# Fitting a helical minibinder to PilT

An arginine at the end of a helix marks this site on the twitching motility protein PilT from Thalassospira. It offers a binder both a positive charge to pair with and a long side chain to lie against.

Target sequence: MYLLDSDVIDELRKADTKQANDNVVSWANSVPTAGTFLSAITILELEIAILELEWQDEERGLIMRKWLDENVIPAFDGRVLPINEKVARTFARFHSRTRHSEGATLLAATALVHGLTVVTRNTDEFKQTGVPLCNPWDAPEEAPCNPDN

Starting binder, 72 residues: SEELERERREVIEDIEANIEFIEWIAELLKNEGGSMSPEQRRAAIKALKNLKKYLEELIEELKEVLKKMEEQ

The predicted pose of the binder on its target:
């Protein structure tokens, strides 16, 4: 099962206009929707970005607001994972010893606690934690985003 | 040089962190594995494998930094 980084969600947004990377779309079609999750930190990051965009360009901000509120939130209802005590304590262990961003470290902590694979373009942002990783932009020549046995 | 010394310290710190994470996750599996789901256990085992692979890379990086320091 998969925990999606914000870059994956943003890429899949482009699929409706056929501007999304073919490998990412193919990967998304190959996995059951019920097996995909978001972190509360991913929602936080999206909200901040949309608020900033609304300030800079009200029309584009409104489009992205509608996408978040009407597409993303309903699609992941019941599958947005919280930052609870277990996640917070796991985050603290990673954060104290890595040079990764807080956002990436929280996502890694969430994935470890819930037994998920982090799906992201930026796998180097997670490398020090050892969490299972999948980059769906990579070519699918060797089943690259499958859970490892 | 000061840059090479900084690189050496950072690689050693990364190795220490890596070993700490290996020990912590191994301890988690030992002490809480019975209460973990199969998915949680599989993810923890995968993390151990990834950390071991990354440790090998860090050891090679340390060797390269030390070799450069001897050449100065």

That arginine, PilT's Arg97, meets Glu16, Ala17, Glu20 and Phe21 on the binder's first helix. The second helix runs past target Gly115, Gly130 and Pro132. All structures and binding outcomes here come from computation, with nothing measured in a lab. Each step changes binder residues in the current lead, the best design so far.

## Step 1: Positions 24, 43 and 44

Q: True or false: Trp24 to Asp, Ala43 to Ile and Ala44 to Val strengthen binding.

A: False; predicted binding gets weaker, and the variant has no reliable placement. In the lead, first-helix Trp24 covers target Thr90, Arg93, Phe94 and Leu112, while the second-helix alanines sit by target Gly115 and Leu112. Losing the broad ring is a plausible cause, but the branched replacements could also crowd the interface.

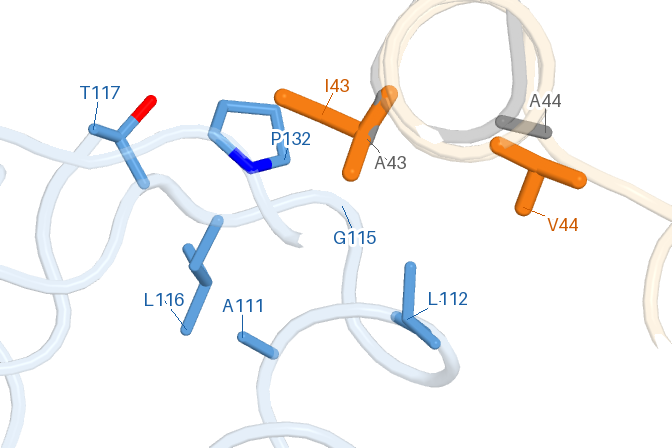
Ala43 to Ile and Ala44 to Val, with old side chains gray, new ones orange, and target residues including Leu112, Gly115 and Pro132 blue. Only one of the repeated predictions is pictured each time, with dashes for its possible hydrogen bonds; only those that persist from model to model count as bonds in the text.

## Step 2: Positions 17, 39 and 40

Q: True or false: with Ala17 to Glu, Glu39 to Gln and Gln40 to Leu, the binder falls behind the current lead.

A: True, it is predicted to bind less well, and its new contacts are uncertain. Leucine's side chain cannot replace Gln40's hydrogen bond to the backbone of target Val113. Glutamate may also be too long for Ala17's place against target Arg97, despite its complementary charge.

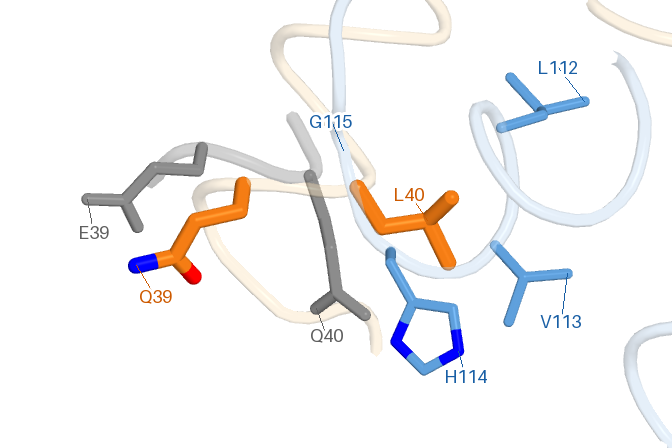
Gln40 to Leu and Glu39 to Gln beside target Val113, His114 and Gly115.

## Step 3: Position 17

Q: How does Ala17 to Gln compare with the current lead?

A: It probably underperforms, and the model cannot settle how it docks. Alanine's methyl group rests against target Arg97, and this lone change suggests that a longer side chain fits poorly there.

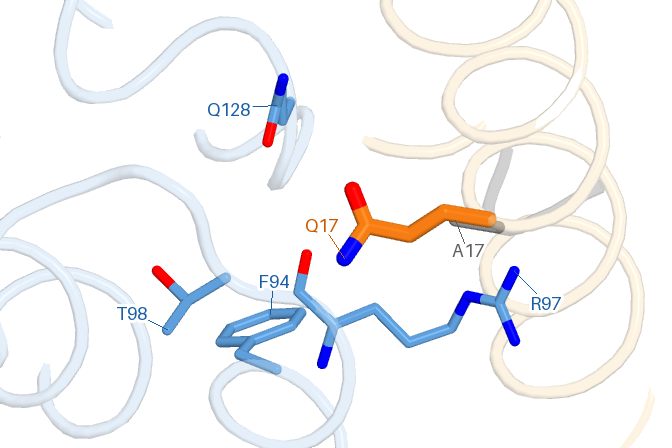
Ala17 to Gln among target Phe94, Arg97, Thr98 and Gln128.

## Step 4: Positions 39, 40 and 46

Q: True or false: Glu39 to Ser, Gln40 to Arg and Lys46 to Met strengthen binding.

A: True, predicted binding improves, and all three second-helix changes carry forward. Small Ser39 settles against target Gly115, which glutamate only grazes. Arg40 keeps the backbone hydrogen bond to target Val113 and adds packing there, despite the like charge of target Lys86 nearby. Met46 gives up a salt bridge to target Asp148 but stays on target Pro132, whose ring suits a nonpolar neighbour. Their contributions cannot be separated.

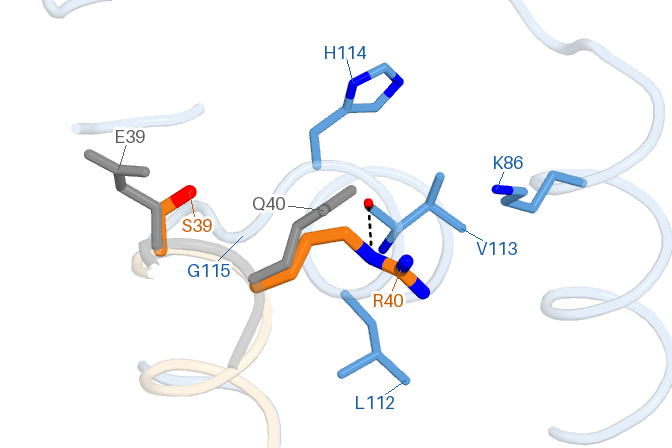
Gln40 to Arg and Glu39 to Ser near target Lys86, Val113 and Gly115.

## Step 5: Positions 13, 20 and 51

Q: True or false: with Glu13 to Leu, Glu20 to Asp and Leu51 to Ile, binding no longer measures up to the current lead's.

A: True, predicted binding is far weaker, with no dependable pose. Glu13 only brushes target Arg97, but Glu20 forms a salt bridge with it that shorter aspartate may be unable to make. Isoleucine branches closer to the backbone than leucine and may sit poorly against target Gly130.

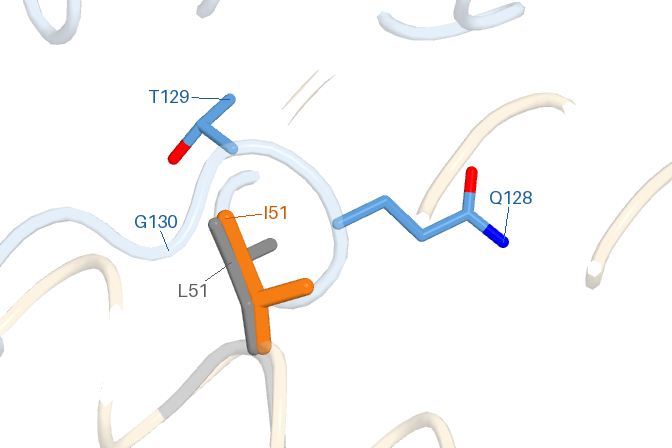
Leu51 to Ile beside target Gln128, Thr129 and Gly130.

## Step 6: Position 47

Q: How does Ala47 to Gln affect the binder?

A: It is expected to underperform the current lead, and its position on PilT is unresolved. Second-helix Ala47 lightly touches target Gly130 and Val131, so the gap there may be too narrow for glutamine.

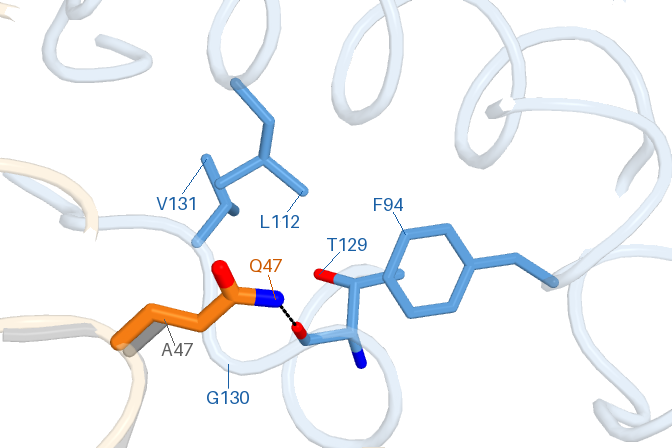
Ala47 to Gln facing target Leu112, Gly130 and Val131.

## Step 7: Positions 10, 17 and 46

Q: True or false: Glu10 to Tyr, Ala17 to Gln and Met46 to Lys strengthen binding.

A: False; computed binding gets much weaker, and no trustworthy complex emerges. In the lead, these positions meet target Arg99 (faintly), Arg97 and Pro132, respectively. Gln17 is unfavorable alone in step 3, and the bulky tyrosine or restored lysine may add to the cost.

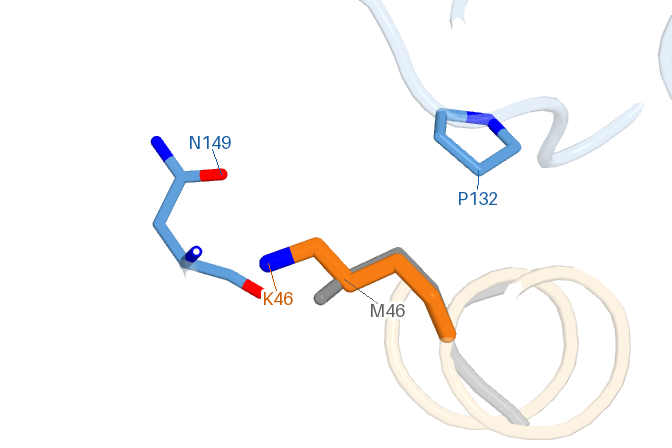
Met46 to Lys near target Pro132 and Asn149.

## Step 8: Positions 17, 50 and 51

Q: True or false: with Ala17 to Glu, Asn50 to Gln and Leu51 to His, the binder trails the current lead.

A: True, it is predicted to bind far less well, in an uncertain orientation. Asn50 hydrogen-bonds to the backbone of target Gly130, and Leu51 lies against the same glycine. A longer amide and a polar ring could upset that fit, while Glu17 may crowd target Arg97.

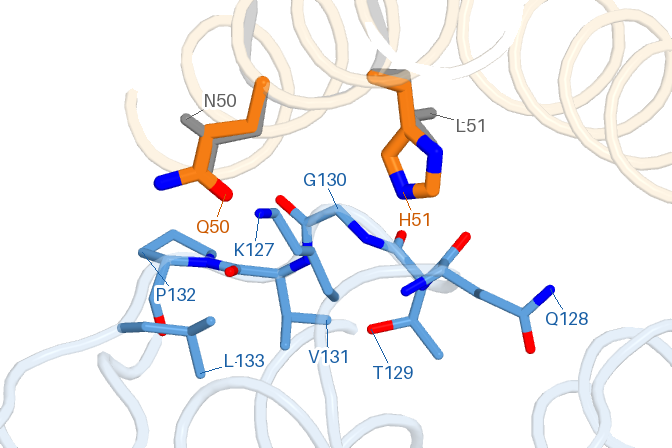
Asn50 to Gln and Leu51 to His, laid onto the earlier design's pose, near target Thr129, Gly130 and Val131.

## Step 9: Position 43

Q: How does Ala43 to Thr fare against the current lead?

A: It probably outperforms the lead in predicted binding, and is kept. Alanine touches target Gly115 and Pro132. Threonine retains both, reaches target Leu112 and hydrogen-bonds to the backbone of target Gly115 and Leu116. A hydroxyl on a compact side chain seems well suited to this loop. Binder Arg42 also gains a salt bridge to target Asp148.

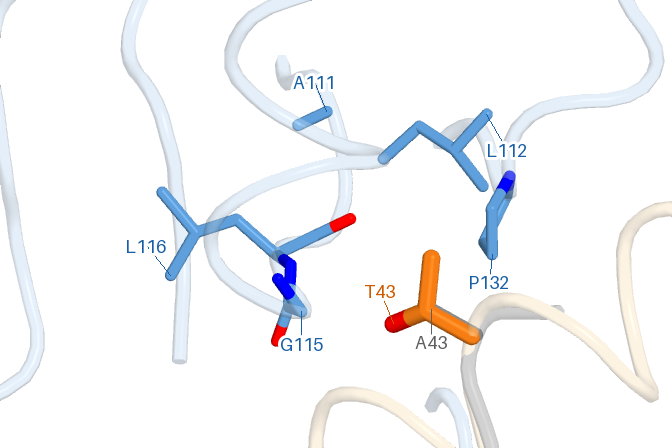
Ala43 to Thr among target Leu112, Gly115, Leu116 and Pro132.

## Step 10: Positions 10, 56 and 67

Q: True or false: Glu10 to Asp, Glu56 to Pro and Lys67 to Arg strengthen binding.

A: True, modelled binding improves, and all three join the lead. Asp10 rests on target Arg99, which glutamate only skims. Positions 56 and 67 make no lasting target contact before or after, and binder Arg42 loses its bridge to target Asp148. The contacts do not clearly explain the gain, and proline usually strains a helix.

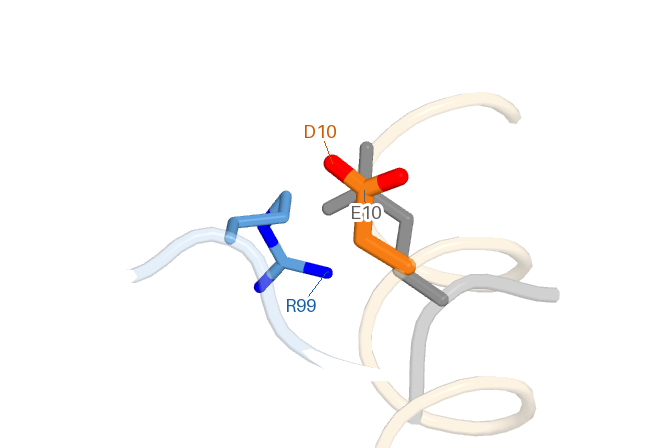
Glu10 to Asp beside target Arg99.

## Step 11: Positions 21 and 51

Q: True or false: with Phe21 to Tyr and Leu51 to Gln, the design no longer binds as well as the current lead.

A: True, predicted binding drops sharply, leaving no credible pose. Phe21 nestles among target Phe94, Arg97, Thr98 and Gln128, while Leu51 covers target Thr129 and Gly130. Either change may bury a polar group without a hydrogen-bonding partner.

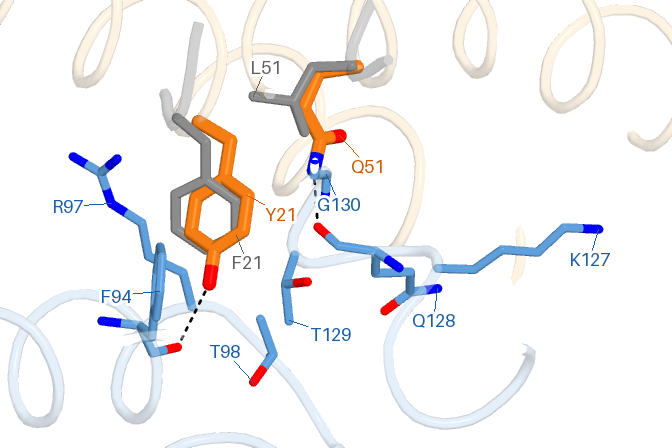
Phe21 to Tyr and Leu51 to Gln near target Phe94, Arg97, Gln128 and Gly130.

## Step 12: Positions 24 and 40

Q: How do Trp24 to Met and Arg40 to Glu affect the binder?

A: It is predicted to fall far short of the current lead. Methionine keeps target Arg93 and Phe94 but loses Thr90 and Leu112, which tryptophan also spans. Glu40 touches target His114, giving up the packing and hydrogen bond at target Val113. Both losses may matter, and a new salt bridge from binder Glu27 to target Arg93 does not compensate.

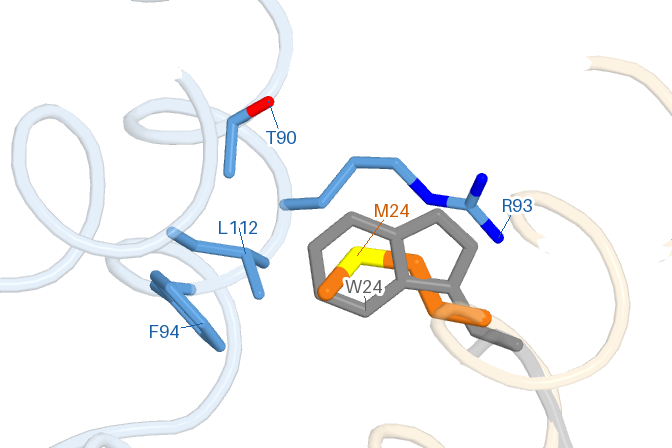
Trp24 to Met against target Thr90, Arg93, Phe94 and Leu112.

## Step 13: Positions 39 and 43

Q: True or false: Ser39 to Val and Thr43 to His strengthen binding.

A: False; predicted binding gets far weaker. His43 keeps the hydrogen bond to target Gly115 but loses the one to target Leu116 and the contact with target Leu112. Binder Arg40 also stops packing against target Val113. Position 39 hardly touches PilT either way, so histidine's bulk is the likelier cause, though it is not isolated.

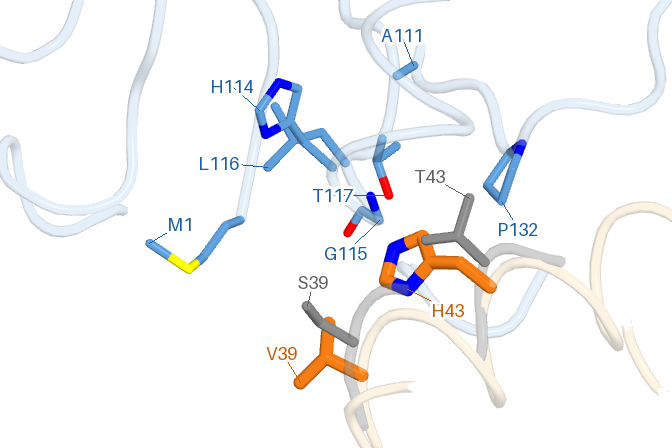
Thr43 to His and Ser39 to Val near target Gly115, Leu116 and Pro132.

## Step 14: Positions 11 and 26

Q: True or false: with Val11 to Ile and Ala26 to Glu, the binder falls behind the current lead.

A: False; it is now predicted to bind better, and both changes stay. Neither first-helix position holds a target contact before or after, so the interface offers no explanation. An effect on the binder's own fold is possible.

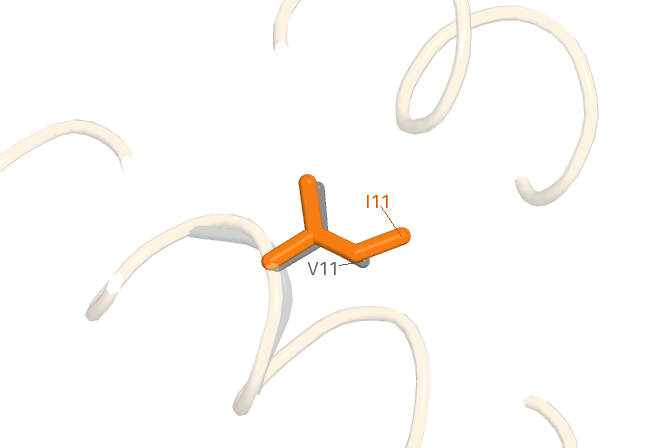
Val11 to Ile, with no target residue close enough to draw.

## Step 15: Positions 10, 39 and 46

Q: How do Asp10 to Glu, Ser39 to Gln and Met46 to Lys compare with the current lead?

A: The variant probably matches it in predicted binding, so the lead is unchanged. Glu10 still meets target Arg99, and Lys46 keeps target Pro132 while losing Asp148. Gln39 gains a backbone hydrogen bond to target Gly115 as binder Thr43 loses its bond to target Leu116. These effects may be small or may cancel.

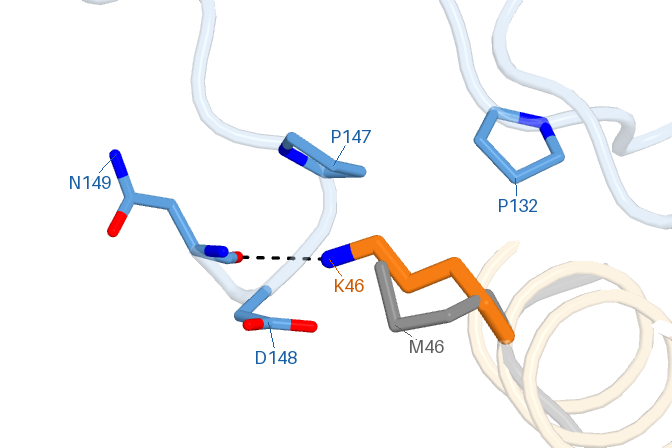
Met46 to Lys near target Pro132, Pro147 and Asp148.

## Step 16: Positions 17, 66 and 71

Q: True or false: Ala17 to Gln, Leu66 to Glu and Glu71 to Ala strengthen binding.

A: False; computed binding weakens. Gln17 leaves target Arg97 and only grazes target Phe94 and Gln128, while binder Phe21 loses target Arg97, Thr98 and Gln128. Positions 66 and 71 stay off the interface, suggesting that glutamine disturbs its neighbour one helical turn away.

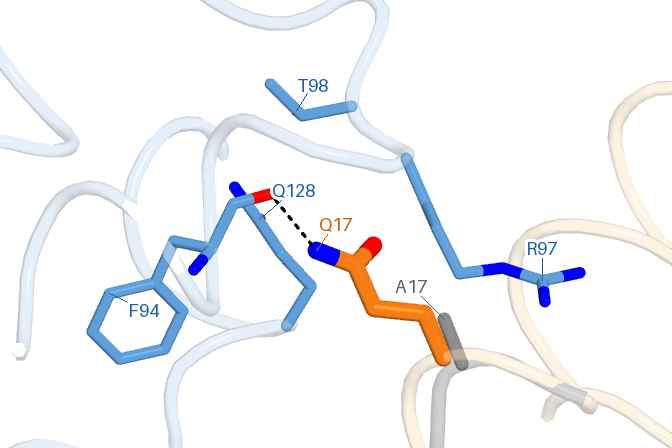
Ala17 to Gln beside target Phe94, Arg97, Thr98 and Gln128.

## Step 17: Positions 17, 27 and 53

Q: True or false: with Ala17 to Gln, Glu27 to Asp and Lys53 to Gly, the binder trails the current lead.

A: True, it is expected to bind less well. Gln17 merely brushes target Phe94, His95 and Ser96. Binder Glu20 and Phe21 lose their packing against target Arg97, and binder Asp14 loses its hydrogen bond to target Gln128. Positions 27 and 53 have no persistent target contact, so crowding at 17 again seems likely, although glycine could also loosen the second helix.

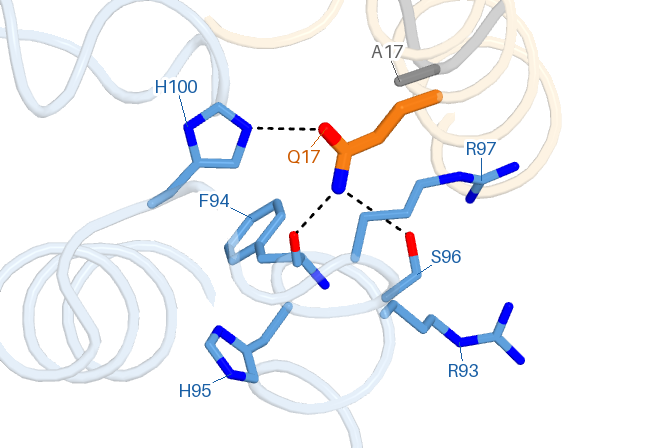
Ala17 to Gln near target Phe94, His95, Ser96 and Arg97.

## Step 18: Positions 13, 14 and 47

Q: How do Glu13 to Arg, Asp14 to Glu and Ala47 to Trp affect the binder?

A: It is predicted to underperform the current lead by a wide margin and cannot be placed reliably. Tryptophan may overfill Ala47's space by target Leu112, Thr129, Gly130 and Val131. Lengthening Asp14 could also disturb its bonds to target Arg99 and Gln128, and Arg13 may repel that same arginine.

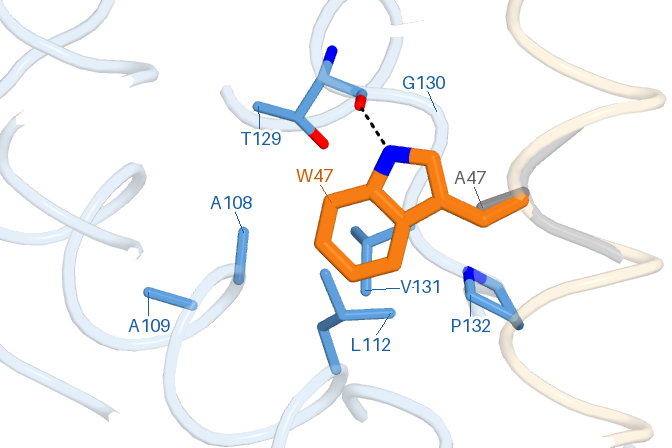
Ala47 to Trp facing target Leu112, Thr129, Gly130 and Val131.

## What PilT wants from a binder

The best design comes from step 14 and carries the changes of steps 4, 9, 10 and 14. Its predicted binding is far better than the start's, and its interface is modelled with confidence.

Final sequence: SEELERERRDIIEDIEANIEFIEWIEELLKNEGGSMSPSRRRTAIMALKNLKKYLPELIEELKEVLRKMEEQ

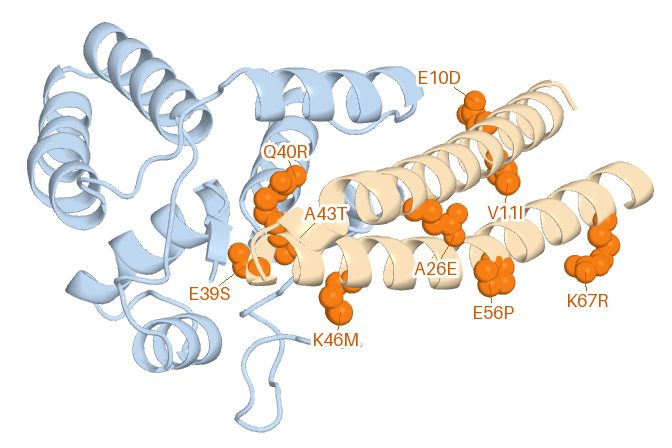
The whole final complex, with the target pale blue, the binder pale orange and side chains that differ from the start as orange spheres.

On the binder's first helix, the predictions favor acidic residues beside broad aromatic rings. Asp14 pairs with target Arg99, Glu16 and Glu20 pair with target Arg97, and Phe21 and Trp24 cover the surface around target Phe94. Position 17 does best as small alanine.

On the second helix, they favor side chains that hydrogen-bond to PilT's backbone: Arg40 to target Val113, Thr43 to target Gly115 and Leu116, and Asn50 to target Gly130. Thr43 is the only gain traced to a single change. Met46, Leu51 and Tyr54 supply packing, and Glu57 pairs with target Lys127, although binder positions 16, 54 and 57 are never varied.

The predictions argue most directly against enlarging Ala17 or Ala47. With less certainty, since these changes come in groups, they also disfavor shrinking Trp24, adding polarity at Phe21, replacing Leu51, putting a bulky ring at position 43 and giving up the backbone hydrogen bond at position 40.